Tuning a nanobody against an Omnitrophota RNA-binding protein

The target is an RNA-binding protein, or possibly one domain of it, from an unclassified Candidatus Omnitrophota bacterium. The site is largely helical, with adjoining loops and a little strand, and mixes charged side chains with nonpolar patches.

Target sequence: MRKQAASIKEVLKDVLKGMSGEKKQKIDRIKEAWLGALEPTASAHAQPVAFKAKRLVVSIDSSAWMYELNLKKPQIHRQLNEKLKKDDIFIKEMVFRIGEV

The starting binder is a 126-residue nanobody: QVQLVESGGGLVQAGGSLRLSCAVSGRTSSIIIMGWFRQAPGKEREFVATINIVNGNALYADSVKGRFTISRDTAKNMVFLQMNSLKIEDTALYYCAVWDYRLGLDVEDPRGYSYWGQGTQVTVSS

Predicted structure:
């Protein structure tokens, strides 16, 4: 009884560790796609911070960058979904908020 | 891990040209932004140029604008620095590096870069 339960627990732990250690987190793949859509000067000033229920929240550290990025928002949204298709990630909505990056 | 190897440095007369190459190997799929930095003896490491290798957009230090061009060949995992109209003050050890978005620093800041090559020496003589 105890040996089988520990064995199952260890197998599950190893599978989760393998998935976690070998695969990037979904948010990290989104961050990389996000960066690929930016000018280098913007790269440290806006970052995806949460993705849940197909809603992406992007934190932007100033109103000037907020204005600049809102102008490109529809284009960035399309570029992200095109790039992330291979990862089976679909962003239904992007929300830009002022915050720490 | 990521490995970077610079090449193409050498001795050149002022007004001349050189083309530096940076060969990138290892886990390259997460690389988005790469840069060139330089360090002259007794000085701190200085930003030269950066490129977003996904979209090709670049940023240059003011001291090299109009003279240097950064580019990439994504199929070959290479980044280049074409250096024209070289000046004596361009003499330095030139490094390529990979920007790390997790460090949260601007692309001009060398502290925001996680992987570095060994450097290639450029010496400009009068």
């Amino acid at each position: 009884m105890r040996k089988q339960a520990a064995s199952i627990k260890e197998v599950l732990k190893d599978v989760l560790k393998g998935m976690s250690g070998e695969k990037k987190q979904k948010i990290d793949r989104i961050k990389e796609a996000w960066l690929g859509a930016l000018e280098p000067t913007a790269s440290a000033h806006a970052q995806p911070v949460a993705f849940k229920a197909k809603r992406l929240v992007v934190s932007i550290d100033s109103s000037a960058w907020m204005y600049e990025l809102n102008l490109k928002k529809p284009q960035i949204h399309r570029q992200l979904n095109e790039k992330l298709k291979k990862d089976d990630i679909f962003i239904k909505e992007m929300v830009f908020r002022i915050g720490e990056v | 891990q990521v490995q970077l190897v610079e090449s193409g440095g050498g001795l050149v007369q002022a007004g001349g040209s050189l083309r530096l190459s940076c060969a990138v190997s290892g886990r390259t799929s997460s690389i988005i932004i790469m840069g060139w930095f330089r360090q002259a003896p007794g000085k701190e490491r200085e930003f030269v140029a950066t490129i977003n290798i996904v979209n090709g957009n670049a940023l240059y230090a003011d001291s090299v604008k109009g003279r240097f061009t950064i580019s990439r060949d994504t199929a070959k995992n290479m980044v280049f620095l074409q250096m024209n109209s070289l000046k004596i003050e361009d003499t330095a050890l030139y490094y390529c590096a990979v920007w790390d978005y997790r460090l949260g620093l601007d692309v001009e800041d060398p502290r925001g870069y996680s992987y570095w090559g060994q450097g290639t020496q450029v010496t400009v003589s009068s």

All structures and binding outcomes here come from computation, not measurement. Numbering is sequential along each chain, with no antibody scheme. Mutations are always in the binder, whose recognition loops are CDR1, CDR2 and CDR3. Each variant builds on the best design so far, the baseline, and its mutations carry forward only if it becomes the new baseline.

1. In CDR1, p.Ile31Asp replaces a residue with no lasting target contact. With it in place, the binder is predicted to bind far worse, and no reliable bound arrangement emerges. Contacts do not explain this, though the new charge may unsettle the loop.

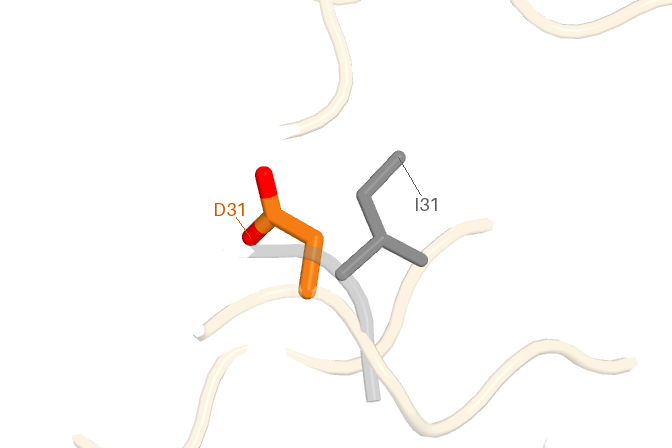
Binder p.Ile31Asp on the baseline pose, with the old side chain gray and the new one orange; target residues, blue in close-ups, are too distant to appear. In every panel, a dashed line is a polar contact in that particular model; a bond that most other predictions lack is treated as absent in the text.

2. This variant combines p.Ile33Phe in CDR1 with p.Asp106Thr and p.Ser114Ala in CDR3. Ile33 grazes target Ser43, Asp106 hydrogen-bonds to target His45, and Ser114 has no consistent partner. Next to the baseline, modelled binding is far worse, and the nanobody's placement becomes uncertain. Added bulk or the lost carboxylate could be responsible.

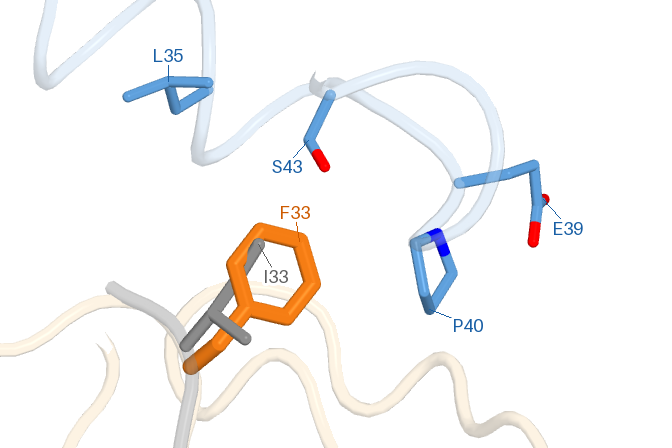
Binder p.Ile33Phe beside target Leu35, Glu39, Pro40 and Ser43.

3. The mutation p.Tyr101Phe removes the hydroxyl from a CDR3 ring lying against target Lys31 and Leu35. The binder is expected to rank far below the baseline, and no dependable complex forms. The hydroxyl may matter, although the original packing contacts do not reveal why.

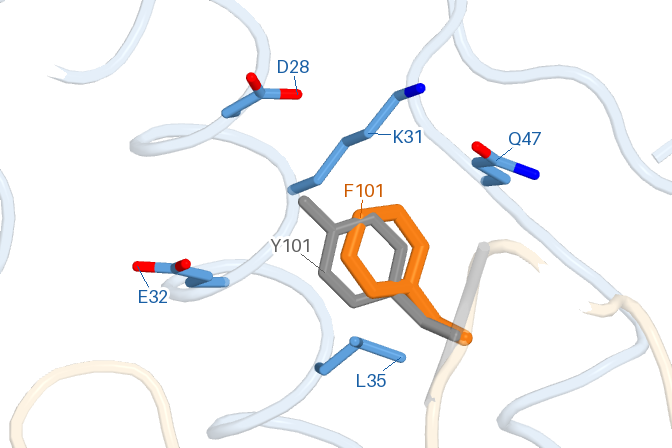
Binder p.Tyr101Phe on the baseline pose, near target Lys31, Leu35 and Gln47.

4. Here p.Ser29Ala changes a CDR1 residue that brushes target Lys24, and p.Thr50Ile changes a CDR2 residue resting on target Pro40. Predicted affinity is far lower, with no clear binding mode. Isoleucine might crowd the proline, but neither mutation is tested alone.

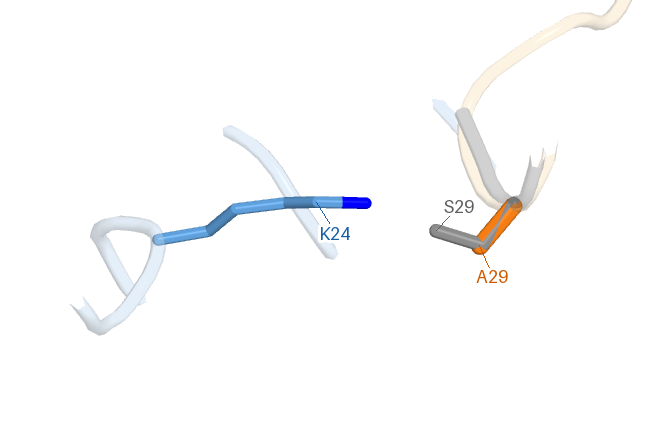
Binder p.Ser29Ala on the baseline pose, near target Lys24.

5. The pair p.Asn55Pro and p.Asp106Ala alters two hydrogen-bonding residues: Asn55 in CDR2 reaches the backbone of target Gly36 and Leu38, and Asp106 reaches target His45. Computed binding is judged far worse, and the complex is unresolved. Neither new side chain can hydrogen-bond, which plausibly removes two anchors.

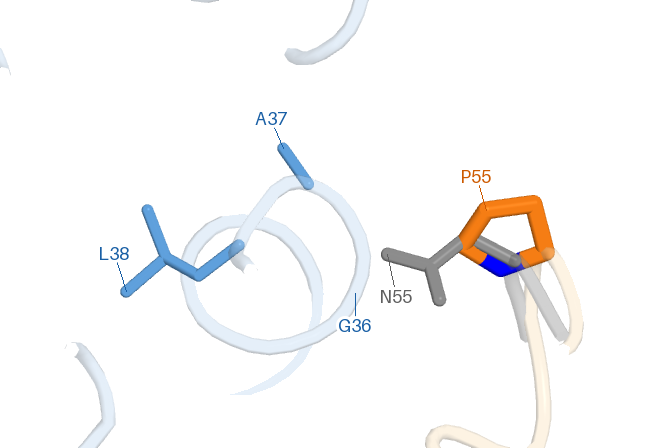
Binder p.Asn55Pro on the baseline pose, near target Gly36, Ala37 and Leu38.

6. In CDR1, p.Ile32Asn replaces a side chain nestled against target Glu32 and Leu35. With asparagine in place, the binder is predicted to bind far worse and finds no convincing position. A polar amide is probably a poor substitute for hydrocarbon beside the target's leucine.

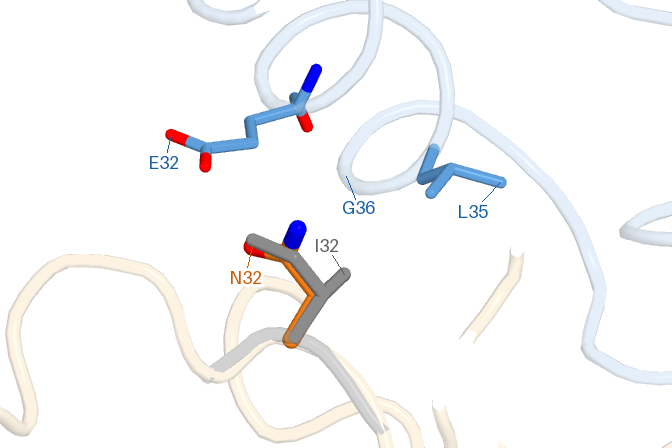
Binder p.Ile32Asn on the baseline pose, near target Glu32, Leu35 and Gly36.

7. All three loops change with p.Ser29Phe, p.Asn55Phe and p.Tyr101Trp. Ser29 skims target Lys24, Asn55 bonds to the target backbone, and Tyr101 covers target Lys31 and Leu35. Next to the baseline, modelled binding is far worse, leaving no trustworthy contacts to inspect. Three larger side chains may not fit, and phenylalanine cannot supply the asparagine's hydrogen bonds.

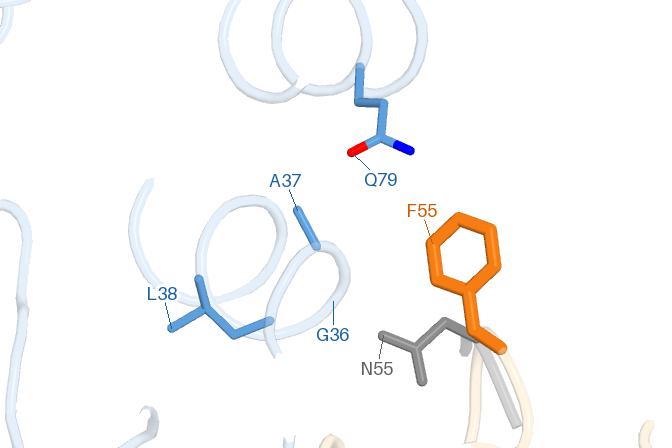
Binder p.Asn55Phe on the baseline pose, near target Gly36, Ala37 and Leu38.

8. Within CDR3, p.Trp99Tyr shrinks a ring touching target Leu35, Ser43 and Ala44, while p.Gly104Lys adds a side chain where glycine just reaches target Ala44. The binder is expected to rank above the baseline, and both mutations carry forward. Tyr99 rests on target Ser43, and Lys104 meets the target's terminal Val101. Elsewhere, binder Ile33 gains packing against target Leu35, and binder Asn52 against target Gly36. The smaller ring may let neighbouring loops settle closer while lysine extends the interface, but their contributions cannot be separated.

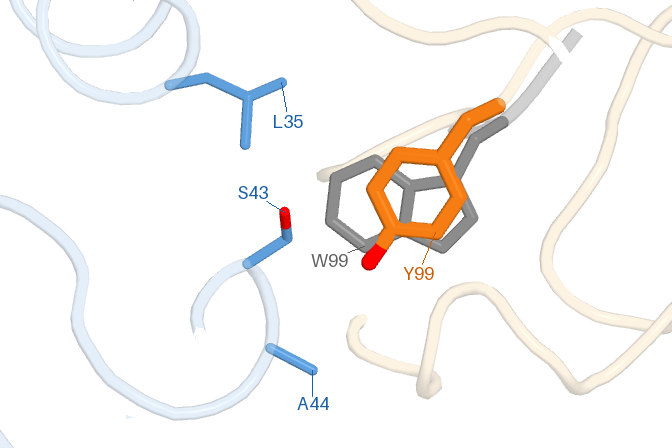
Binder p.Trp99Tyr beside target Leu35, Ser43 and Ala44.

9. Next come p.Thr50Leu, p.Tyr99Ser and p.Leu105Thr. Thr50 sits against target Pro40 and Tyr99 against target Ser43, while Leu105 in CDR3 grazes target Ala44. Predicted affinity is far lower, and no reliable complex emerges. Removing the ring could leave a hollow, though either accompanying mutation may also hurt.

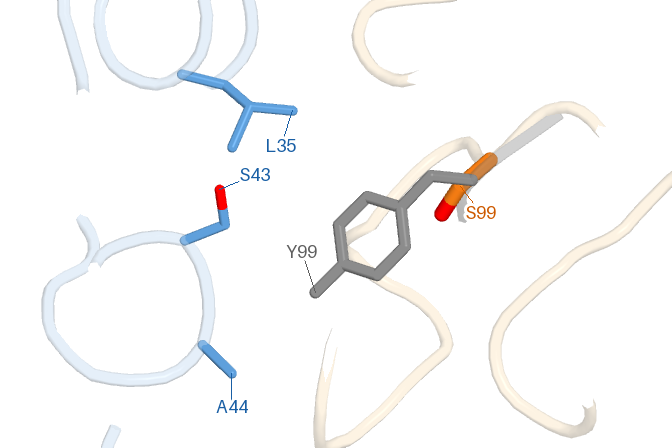
Binder p.Tyr99Ser on the baseline pose, near target Leu35, Ser43 and Ala44.

10. This variant pairs p.Ile33Phe, at a contact with target Leu35, and p.Ala58Thr, where CDR2 brushes target Pro40. Computed binding is judged far worse. Yet Phe33 touches target Leu35, Pro40 and Ser43, and Thr58 keeps its glancing contact. Binder Asn52 even gains a hydrogen bond to the backbone of target Gly36, and binder Leu59 meets target Pro40. These contacts do not explain the loss; strain from the rigid ring is one possibility.

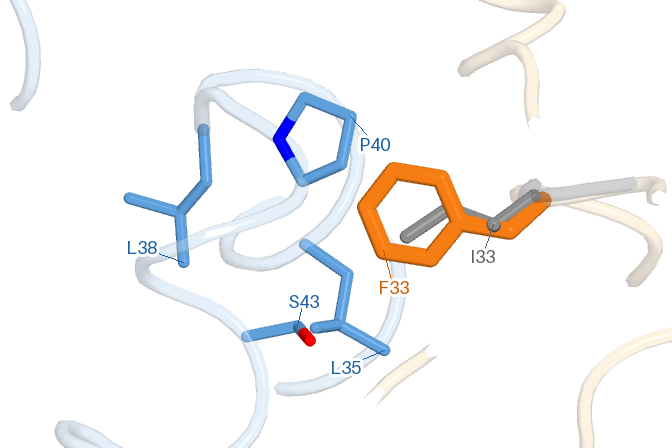
Binder p.Ile33Phe beside target Leu35, Leu38, Pro40 and Ser43.

11. In CDR2, p.Asn57Ser shortens a residue that initially hydrogen-bonds to target Glu39 but now only skims target Leu38, Glu39 and Pro40. With serine in place, the binder is predicted to bind better and becomes the baseline. The same light contacts persist, so they offer no explanation. A smaller polar group may simply be easier to accommodate.

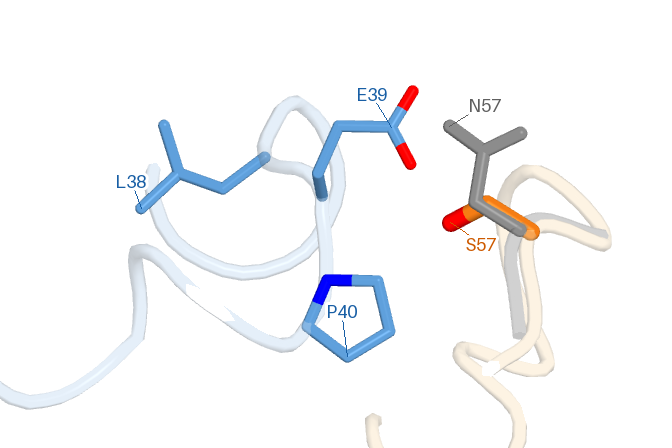
Binder p.Asn57Ser beside target Leu38, Glu39 and Pro40.

12. Here p.Ile33Leu reshapes a contact with target Leu35, while p.Leu103Arg and p.Gly112Ala alter CDR3 positions without steady target partners. Next to the baseline, modelled binding is better, and all three carry forward. Leu33 spans target Leu35 and Pro40, while Arg103 and Ala112 still make no lasting contact. Leucine's branching may suit this nonpolar patch, although the other two could help indirectly through charge or loop shape.

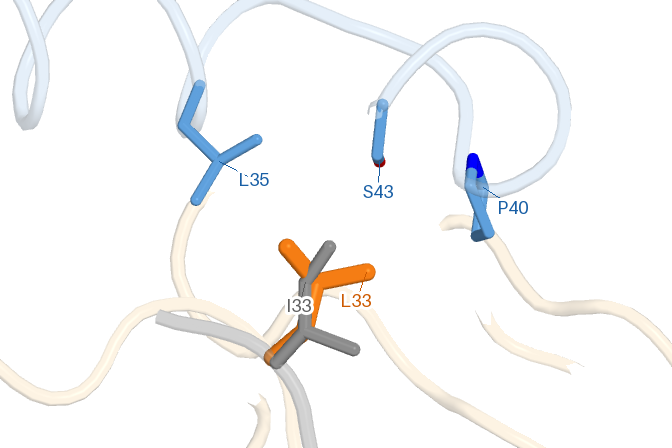
Binder p.Ile33Leu beside target Leu35, Pro40 and Ser43.

13. Two CDR2 amides change in p.Asn52Phe and p.Asn55Gln. Asn52 hydrogen-bonds to the backbone of target Leu35 and Leu38 and lies against target Gly36; Asn55 bonds to the backbone of target Gly36 and Leu38. The binder is expected to rank far below the baseline, with no settled placement. Backbone recognition probably needs precise geometry, and this variant removes one amide while lengthening the other's reach.

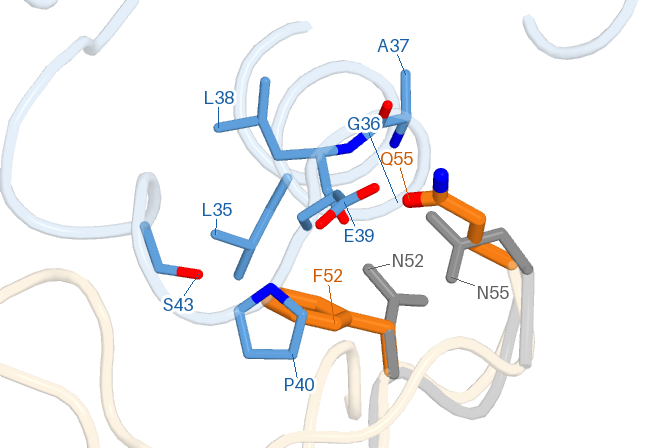
Binder p.Asn52Phe and p.Asn55Gln on the baseline pose, near target Leu35, Gly36 and Leu38.

14. The mutations p.Ala58Gly and p.Asp106Ser trim, respectively, a residue grazing target Pro40 and the hydrogen-bond partner of target His45. Predicted affinity is far lower. Gly58 still brushes the proline, but Ser106 loses the bond and only skims target Ala44. That loss is a plausible cause, though glycine may also loosen CDR2.

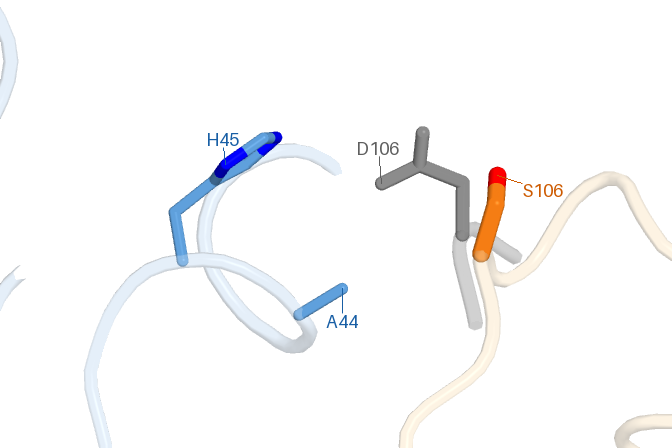
Binder p.Asp106Ser beside target Ala44 and His45.

15. In CDR3, p.Tyr101His accompanies p.Lys104Leu. Binder Tyr101 now lies against target Lys31, Leu35 and Gln47, while Lys104 touches target Val101 and hydrogen-bonds to its backbone. Computed binding is judged worse. His101 keeps target Lys31 and Leu35 but loses Gln47, and Leu104 keeps the packing without the bond. Both the smaller ring and the missing amine could contribute.

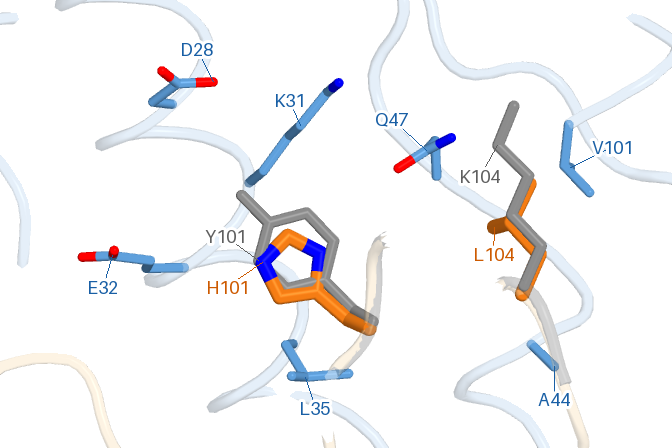
Binder p.Tyr101His and p.Lys104Leu beside target Lys31, Leu35, Gln47 and Val101.

16. This variant carries p.Ser30Tyr, where CDR1 hydrogen-bonds to target Glu32, and p.Val107Asp, where CDR3 leans on target Pro40. With both in place, the binder is predicted to bind far worse and lacks a credible bound position. Burying a charge against proline is probably costly, and tyrosine may be too long to reproduce serine's bond.

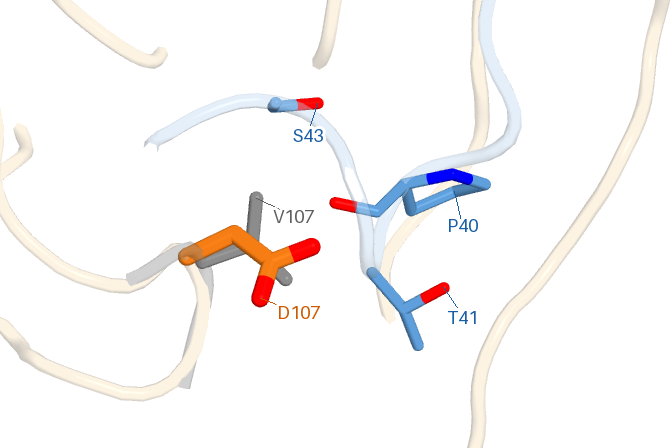
Binder p.Val107Asp on the baseline pose, near target Pro40, Thr41 and Ser43.

17. Here the mutations are p.Ala58Leu, p.Tyr101Val and p.Leu105Thr. Ala58 and Leu105 lightly touch target Pro40 and Ala44, respectively, while Tyr101 spans target Lys31, Leu35 and Gln47. Next to the baseline, modelled binding is far worse, and the interface is uncertain. Valine probably cannot cover the ring's footprint, though the other changes may share the blame.

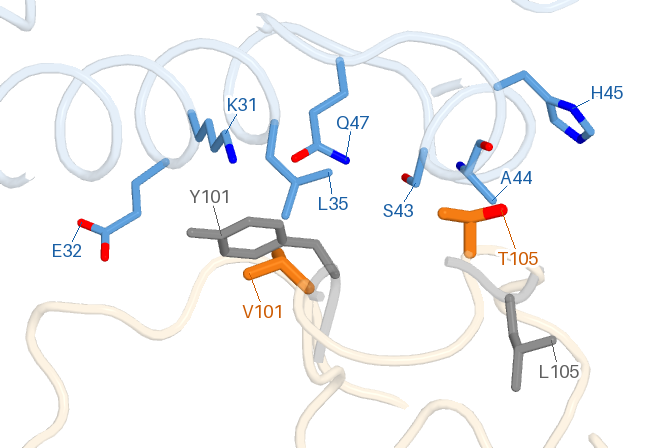
Binder p.Tyr101Val and p.Leu105Thr on the baseline pose, near target Lys31, Leu35, Ala44 and Gln47.

18. The set p.Ile32Gln, p.Tyr101Thr and p.Lys104Met changes two residues that contact target Leu35, plus the lysine bonded to target Val101. The binder is expected to rank far below the baseline, with no dependable arrangement. The polar replacements may cover the leucine poorly, and methionine lacks lysine's hydrogen-bond donor.

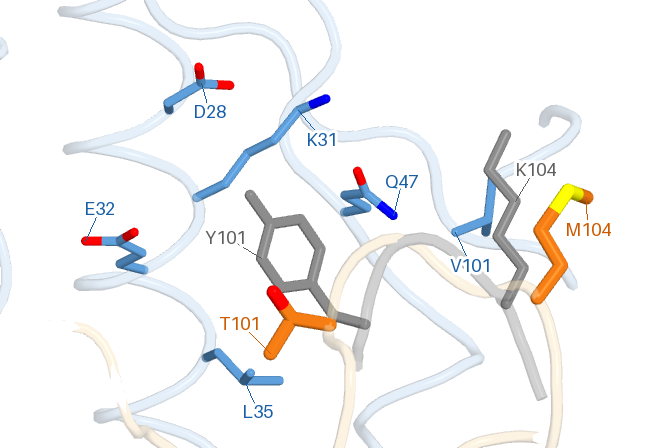
Binder p.Tyr101Thr and p.Lys104Met on the baseline pose, near target Lys31, Leu35, Gln47 and Val101.

19. On its own, p.Asn55Phe replaces the amide bonded to the backbone of target Gly36 and Leu38. Computed binding is judged far worse, and no clear binding mode remains. This isolates position 55 and suggests its hydrogen bonds matter, consistent with the earlier combinations containing proline, phenylalanine or glutamine here.

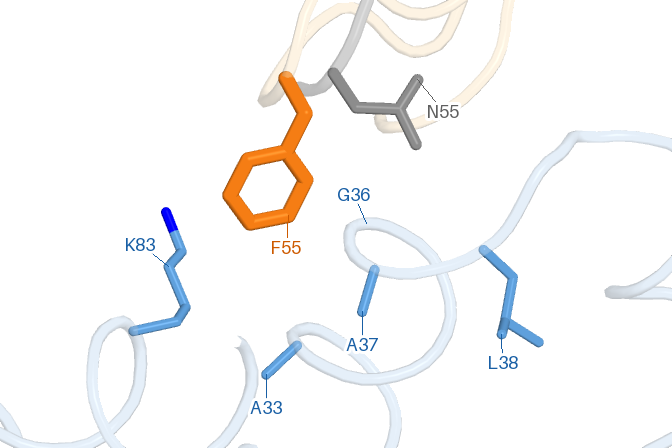
Binder p.Asn55Phe beside target Gly36, Ala37 and Leu38.

The best design is variant 12, predicted to bind far better than the start through a confidently modelled interface. It carries p.Ile33Leu, p.Asn57Ser, p.Trp99Tyr, p.Leu103Arg, p.Gly104Lys and p.Gly112Ala.

Final sequence: QVQLVESGGGLVQAGGSLRLSCAVSGRTSSIILMGWFRQAPGKEREFVATINIVNGSALYADSVKGRFTISRDTAKNMVFLQMNSLKIEDTALYYCAVYDYRRKLDVEDPRAYSYWGQGTQVTVSS

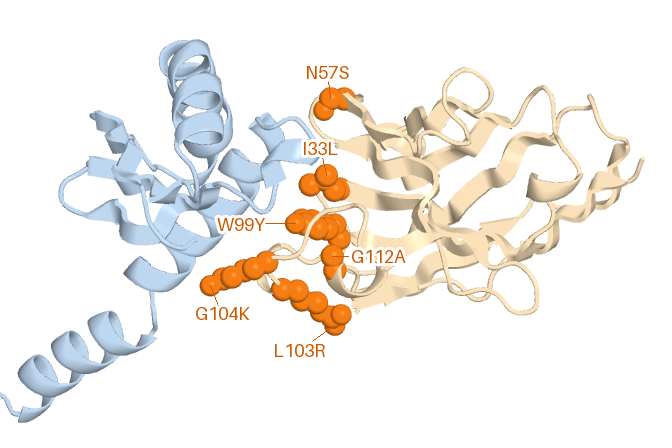
The whole final complex, with the target pale blue, the binder pale orange and side chains that differ from the start as orange spheres.

The predictions favor a binder that covers target Leu35 and Pro40 with well-fitted nonpolar surface. Binder Ile32, Leu33, Tyr99 and Tyr101 surround the leucine, while Leu33, Thr50, Leu59 and Val107 surround the proline, and Val54 covers target Gly36. The preferred pattern is aliphatic side chains at binder positions 32, 33 and 107, with tyrosines at 99 and 101.

Around that packing, they favor specific polar partners: binder Asn52 and Asn55 for the target backbone from Leu35 to Leu38, Ser30 for target Glu32, Asp106 for target His45, and Lys104 for target Val101. A small serine suits binder position 57.

The clearest things to avoid in the binder, each tested alone, are aspartate at 31, asparagine at 32, and phenylalanine at 55 or 101. Combined mutations also caution against a ring at 33, a charge at 107 and losing Asp106. Fit appears to matter more than extra contact, since a variant can touch more of this target and still be predicted to bind far worse.